The target was a bacterial cysteine-rich CPCC domain-containing protein.

Target sequence: MPLHQCPCCDYFSLPTRGEYDICNVCFWEDNGIDVDEPDEYSGPNHMTLREGRQNFLQVGACHPNSVKHVMHVDDRLWLRYRGRTLKT

Starting nanobody (VHH), numbered sequentially along the chain: QVQLQESGGGLVQAGGSLRLSCKASGIKVSDYYMTWYRQAPGKERELVALISKHGKTRTVDSVKGRFTISRDNVQNTVYLEMNNLKPEDTAVYYCNAERIGSDDDYWGQGTQVTVSS

Modelled complex:
């Protein structure tokens, strides 16, 4: 089954979009918000996508408290990745 | 006062099965990420399985297909069904409740699982 791109970390890690699946890479819980809505509040994650993406860049997880849950960087190399930019 | 109490551990032969229970009081398990961890002697505690508030589950690769986490919101209890047990599964198993973005981080006392060859 093809994987879908996580809105938080840009790795193709989700089995579907918008079904509250937890990203194996960054621990983002996907309620369907994507990069075209970066300032919408994500209830499951208690932050906006912009905040989650910045956290991932800084600490490797959608939230500092989630670092213990994330995929090891060496394991991420096996996943497809395509960097994206947020709307301003 | 929050309390998590694990039960269901014991001694089992390799290939056998056990079901662990984590009964919670003082919190609703449906409001938390509920996680099973395990710790073998001399090793660091490691995540085994997690269930989200929305019922999505995650298991580590070493137990994938063998262990299943589930939740009963009426009984306020989380379970870990362990099948095809191996000696390397021998550990103290701990139940944990946490919320992302808060300091809530509750632990049970642990239950011993011993798998003989």

All structures and outcomes described here were computed rather than measured, so every statement about binding is a prediction drawn from a modeled interface.

## Mutant 1: K56L and E98D

Combining K56L in CDR2 with E98D in CDR3 sharply decreased predicted affinity relative to the starting design, the first parent. The nanobody's Lys56 had formed a salt bridge with target Asp21, packed against Tyr20 and Asp21, and hydrogen-bonded to the backbone of Glu19. Its Glu98 had paired with target Lys68 and hydrogen-bonded to His69.

Leucine has no charge to offer Asp21, and aspartate keeps the charge of glutamate but has a shorter reach. Either could have been responsible, and the mutant could not be placed reliably on the target. The parent was retained.

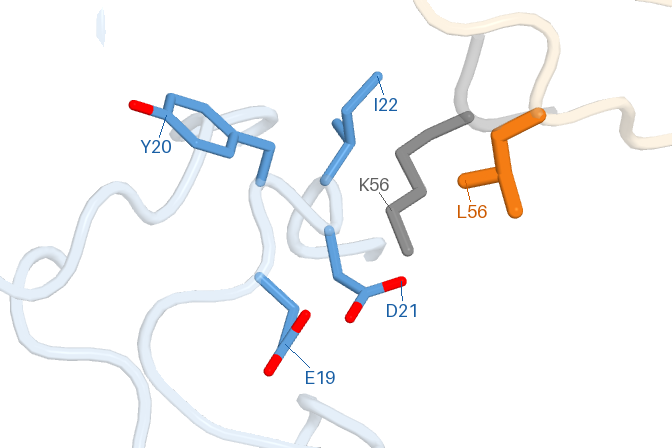
The K56L substitution beside target Glu19, Tyr20, Asp21 and Ile22, with the old side chain in gray, the new one in orange and the target's residues in blue. Dashes in these pictures mark polar contacts in a single prediction; a bond that most other predictions lack is treated as absent in the text.

## Mutant 2: I100T and G101Y

The adjacent CDR3 substitutions I100T and G101Y were predicted to boost binding. Ile100 had packed against target Phe27 and His63. The smaller Thr100 still rested on Phe27, and its backbone now hydrogen-bonded to His63 and Asn65. Where Gly101 had only grazed the target, Tyr101 packed against His46.

Both the backbone bonds and the aromatic contact were plausible sources of the gain, although their contributions could not be separated. This mutant became the parent.

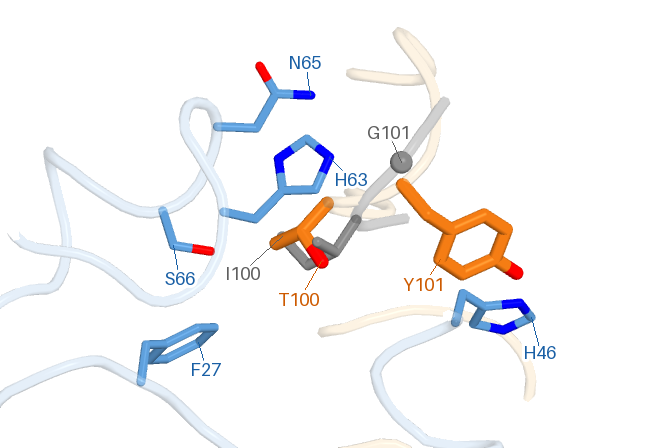
I100T and G101Y with target Phe27, His46, His63, Asn65 and Ser66.

## Mutant 3: Y33W and Y101S

A mutant carrying Y33W in CDR1 and Y101S in CDR3 underperformed badly in silico. In the parent, Tyr33 packed against target Phe27 while hydrogen-bonding to Glu29, a double role suited to a ring tipped with a hydroxyl. Tryptophan is bulkier and holds its hydrogen-bond donor elsewhere, while serine lacks the ring that Tyr101 had laid against target His46. No dependable model of the complex emerged to distinguish these possible causes, and neither substitution was kept.

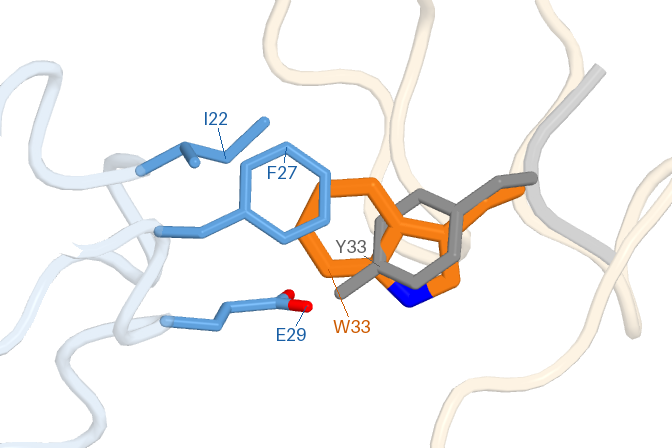
Y33W with target Ile22, Phe27 and Glu29.

## Mutant 4: L50A, R58W and Y101K

Predicted affinity fell steeply when L50A and R58W in CDR2 were combined with Y101K. The parent's Leu50 and Arg58 both packed against target Phe27, and Arg58 also hydrogen-bonded to the backbones of Cys23 and His69.

Alanine would cover less of the phenyl ring, and tryptophan could hardly reproduce the way a guanidinium group bridges separate stretches of backbone. Lysine also removed the aromatic partner of target His46. With the mutant's orientation unresolved, these explanations remained inferences, and the parent stood.

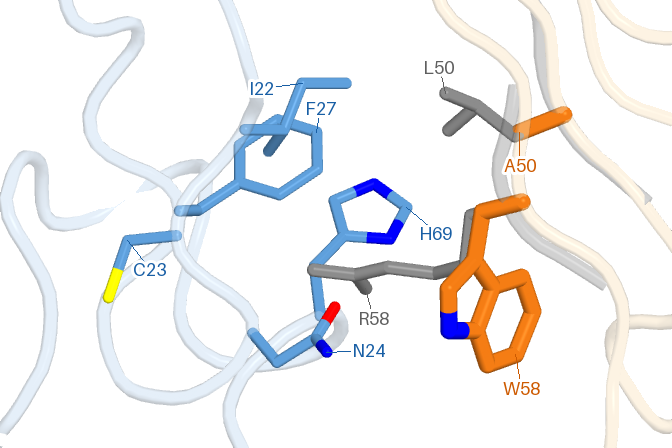
R58W and L50A, with the mutant overlaid on the parent's pose, near target Ile22, Cys23, Asn24, Phe27 and His69.

## Mutant 5: R99Q and S102T

With R99Q and S102T, both in CDR3, predicted affinity increased. Neither arginine nor glutamine at position 99 made a lasting contact with the target, and Thr102 preserved the backbone hydrogen bond from Ser102 to target Asn65.

The contacts therefore did not explain the improvement. Removing a positive charge or restraining the loop with a β-branched residue may have helped. Both substitutions were carried forward.

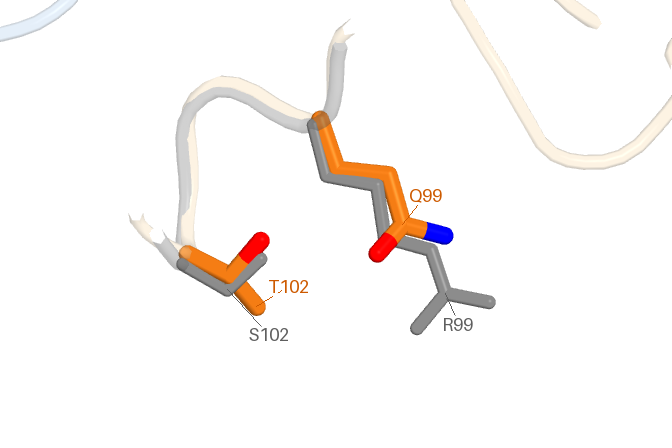
S102T and R99Q, with no target residue close enough to be drawn.

## Mutant 6: G55L

The single CDR2 substitution G55L outperformed the parent in silico. Position 55 had no persistent target contact before or after the change, so the effect was presumably indirect. Leucine permits fewer backbone conformations than glycine and might have steadied its neighbors His54 and Lys56, both of which packed against target Tyr20. Leu55 became part of the parent.

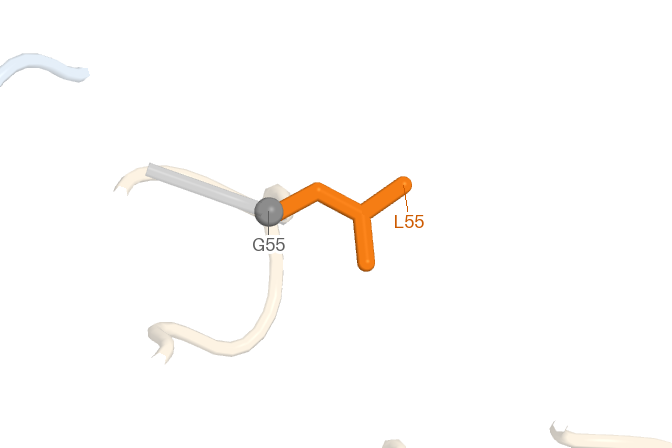
G55L, with no target residue near enough to appear.

## Mutant 7: Y101A

On its own, Y101A was predicted to diminish binding greatly. Ala101 still touched target His46, and the nanobody's Lys53 gained a hydrogen bond to the same histidine, yet this did not compensate. A methyl group covers much less of an imidazole than a tyrosine ring does, which suggested that the extent of the contact mattered in this loop arrangement. The parent kept Tyr101.

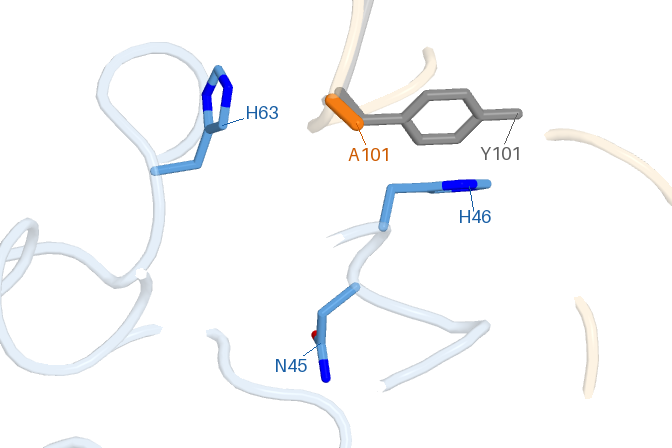
Y101A with target Asn45, His46 and His63.

## Mutant 8: T57I and Y101G

Pairing T57I in CDR2 with Y101G left predicted affinity essentially unchanged. Position 57 made no stable contact as either residue, and Gly101 merely brushed target Asn45, His46, Met47, His63 and Asn65. The surrounding contacts, however, were rearranged. Thr100 lost its packing on target Phe27 and its backbone bonds to His63 and Asn65, while Gln99 began packing against and hydrogen-bonding to His46. Tyr33 also gained contact with target Ile22.

Glycine may have let CDR3 settle into a conformation less accessible with alanine, allowing Gln99 to take over at His46, although a contribution from T57I could not be excluded. The parent was not replaced.

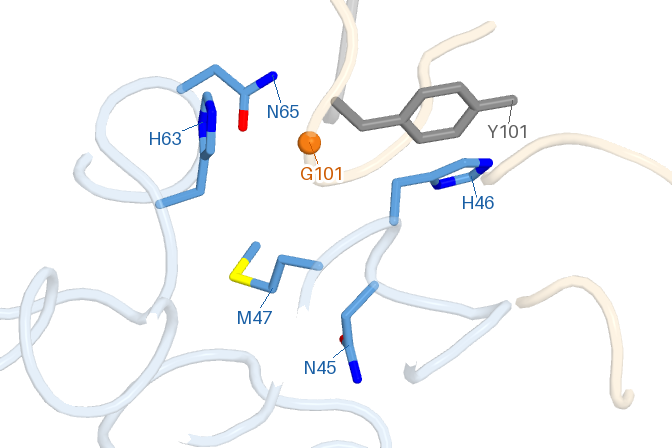
Y101G with target Asn45, His46, Met47, His63 and Asn65.

## Mutant 9: L50W, K56H and E98S

The combination of L50W, K56H and E98S produced a large decrease in predicted affinity. It removed the nanobody's charged partners for both target Asp21 and Lys68, since histidine is mostly neutral at physiological pH and serine is short and uncharged. Tryptophan may also have crowded target Phe27, where Leu50 had fitted. The modeling gave no convincing binding mode, and all three substitutions were discarded.

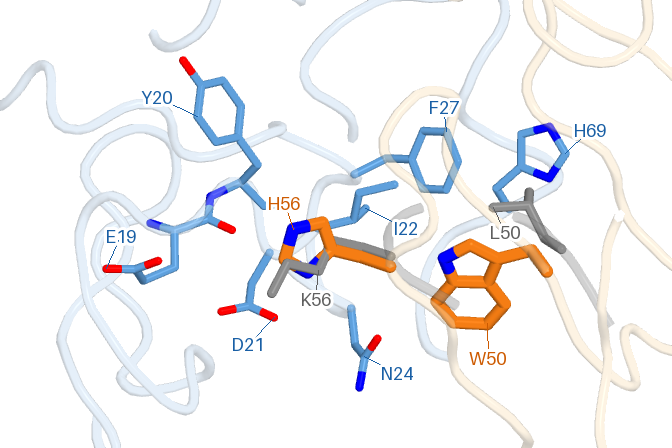
K56H and L50W with target residues including Tyr20, Asp21, Ile22, Phe27 and His69.

## Mutant 10: S52K, Y101H and D103H

Together, S52K in CDR2 and Y101H and D103H in CDR3 fell far below the parent in silico. The small Ser52 had packed against target Ile22, where a long, charged lysine might have been hard to accommodate. Histidine at 101 offered target His46 a smaller, more polar ring, and histidine at 103 replaced an aspartate that had hydrogen-bonded to target Asn65. The mutant's placement was too uncertain to show which change mattered most, so the loss was attributed only to the set, which was dropped.

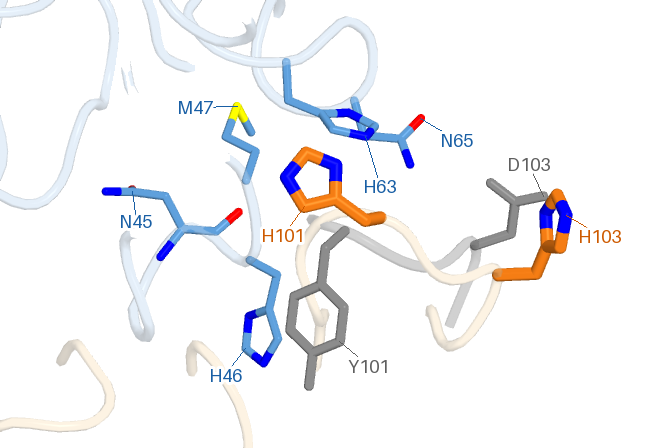
Y101H and D103H, with the mutant superimposed on the parent's pose, near target Asn45, His46, Met47, His63 and Asn65.

## Mutant 11: Y101Q

Introducing Y101Q alone decreased predicted affinity, though less severely than Y101A had. Gln101 packed against target His46 and hydrogen-bonded to it, and the nanobody's Lys53 also gained a bond to that residue.

The predicted order of tyrosine, glutamine and alanine followed their size. This suggested that a side chain here contributed mainly by covering His46, with glycine a separate case in which the loop's contacts shifted. Added hydrogen bonds did not make up for the ring, and Tyr101 stayed.

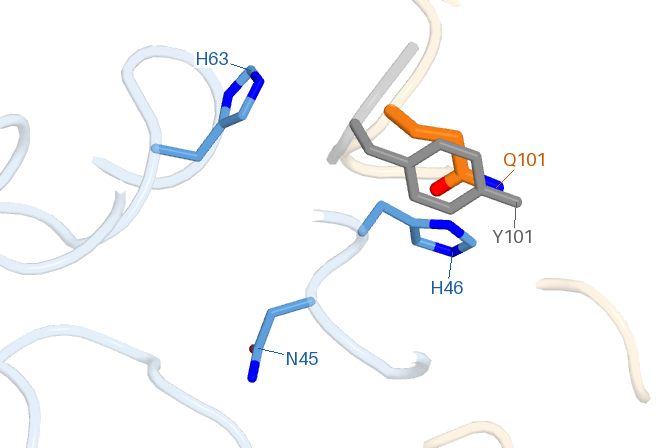
Y101Q with target Asn45, His46 and His63.

## Mutant 12: L50I, K56N and Y101A

A mutant bearing L50I, K56N and Y101A was predicted to bind far more weakly than the parent. Y101A had already caused a large decrease by itself, so little could be concluded about the other two. Asparagine could not preserve the salt bridge to target Asp21, and isoleucine would present a different shape to target Phe27, but no trustworthy structure was obtained in which to examine either effect. The parent was again retained.

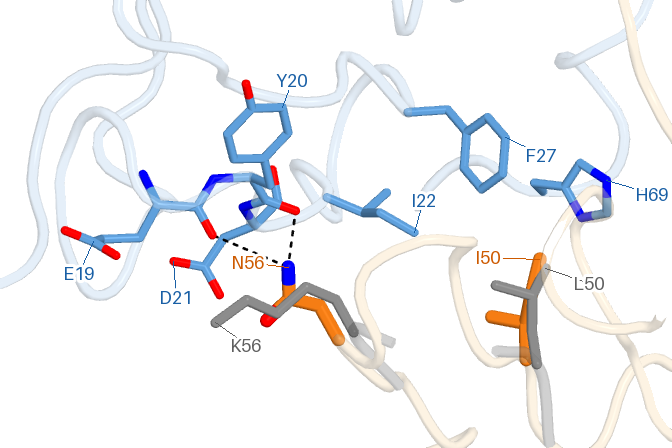
K56N and L50I with target Glu19, Tyr20, Asp21, Ile22, Phe27 and His69.

## Mutant 13: K28T, K53P and Y101G

Predicted affinity increased with K28T in CDR1, K53P in CDR2 and Y101G in CDR3. Position 28 remained without a steady contact. Lys53 had only skimmed target Pro44 and His46, and Pro53 lay just within reach of Glu29.

As in mutant 8, Gly101 touched the target lightly, Thr100 gave up its contacts with Phe27, His63 and Asn65, and Tyr33 gained packing on Ile22. This time Lys56 also packed against target Ile22, and Arg58 added a hydrogen bond to Asn24. Proline may have stiffened CDR2 in a helpful shape, but no substitution was isolated. All three entered the new parent, restoring the original glycine at 101.

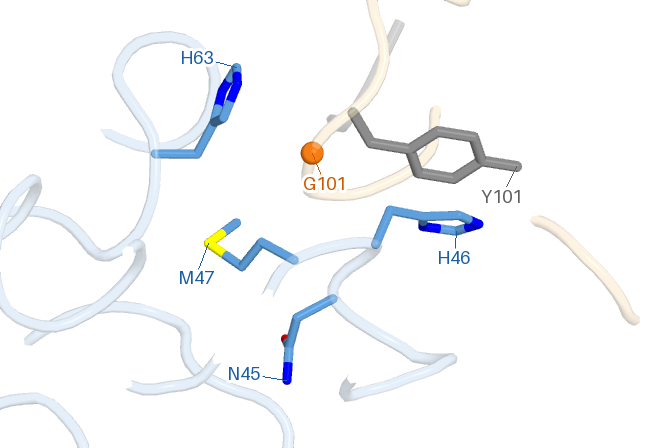
Y101G with target Asn45, His46, Met47 and His63.

## Mutant 14: D103S

The CDR3 substitution D103S made no appreciable difference in silico. In this parent, Asp103 no longer held a consistent contact with the target, and Ser103 only approached Asn65. The position appeared peripheral enough to tolerate the loss of its charge. With no predicted advantage for serine, aspartate was kept.

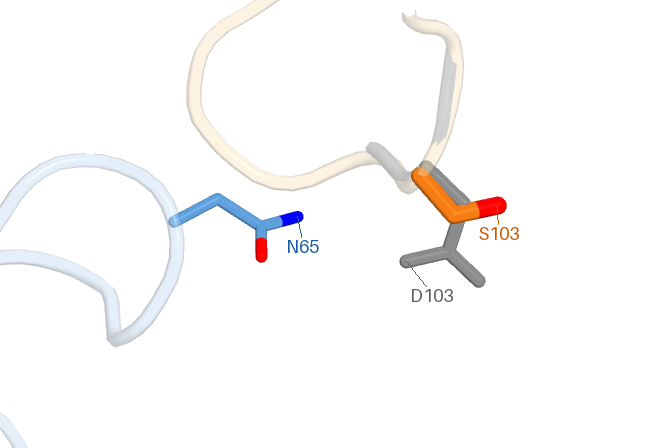
D103S with target Asn65.

## Mutant 15: Y33N, R58M and E98N

The substitutions Y33N, R58M and E98N were together predicted to diminish binding severely. Asn33 retained the contact with target Phe27 and the hydrogen bond to Glu29, but lost Ile22. Met58 packed against target Ile22, Asn24 and Phe27 without any of arginine's hydrogen bonds to Cys23, Asn24 and His69. Asn98 made only glancing contacts, forfeiting the salt bridge to target Lys68 and the bond to His69.

The framework residue Tyr37 gained contacts with target Lys68 and His69, while Lys56 lost its packing on Ile22. The new contacts apparently could not replace the lost polar network, and the mutant was set aside.

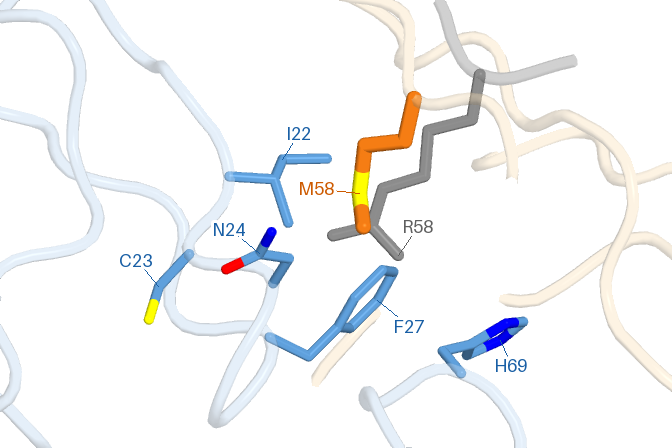
R58M with target Ile22, Cys23, Asn24, Phe27 and His69.

## Mutant 16: P53E and E98F

Making P53E and E98F together lowered predicted affinity by a wide margin. Glu53, like the proline before it, scarcely met the target. Phe98 packed against target Phe27 and His69 but could form neither the salt bridge to Lys68 nor the hydrogen bond to His69. The backbone bond between Thr100 and target His46 also disappeared.

Loss of the charge pair was a likely cause, in keeping with the other mutants at position 98, although removing proline may have contributed. The parent was unchanged.

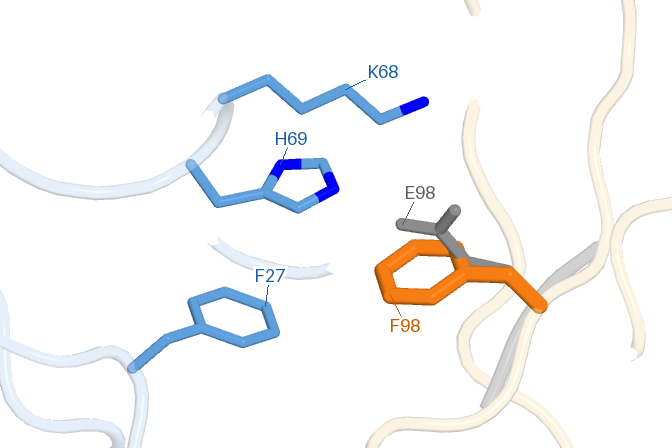
E98F with target Phe27, Lys68 and His69.

## The resulting design

Mutant 13 was the best design overall and greatly outperformed the starting nanobody in silico, with a confidently modeled interface. It carried K28T, K53P, G55L, R99Q, I100T and S102T.

Final sequence: QVQLQESGGGLVQAGGSLRLSCKASGITVSDYYMTWYRQAPGKERELVALISPHLKTRTVDSVKGRFTISRDNVQNTVYLEMNNLKPEDTAVYYCNAEQTGTDDDYWGQGTQVTVSS

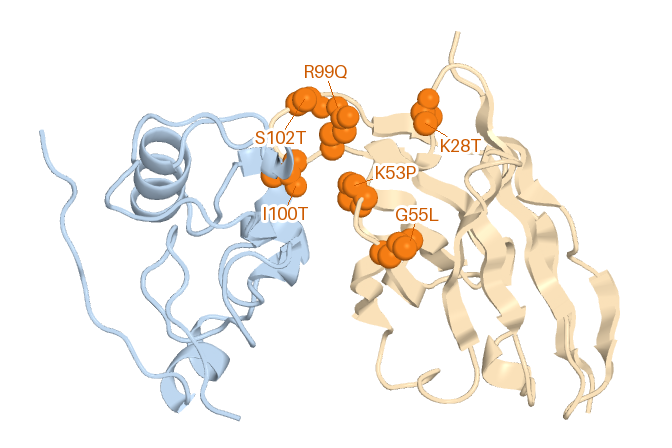
The final complex, with the target in pale blue, the nanobody in pale orange and the side chains that differ from the start as orange spheres.

The predictions favored a binder that surrounded target Phe27 and Ile22 with close packing and polar anchors. On the nanobody, this meant a hydroxyl-bearing ring at 33, a medium aliphatic residue at 50 and a small one at 52, with His54 covering target Tyr20 and joining Tyr33 in bonding to Glu29. It also meant long, charged side chains: Lys56 for target Asp21, Glu98 for Lys68 and His69, and Arg58 for Asn24 and the backbones of Cys23 and His69. Every mutant that altered position 33, 50, 52, 56, 58 or 98 fared far worse in silico, although none tested one of them alone.

In CDR3, the predictions favored covering target His46, either with Tyr101 or, alongside Gly101, with Gln99 and Thr102, while backbone hydrogen bonds reached His46 or His63 and Asn65. The improved designs arose from changes in this loop and at positions with little direct contact, such as 55. The changes to avoid were alanine or glutamine in place of Tyr101, added bulk at 33, 50 or 52, and shortening or neutralizing the charged anchors.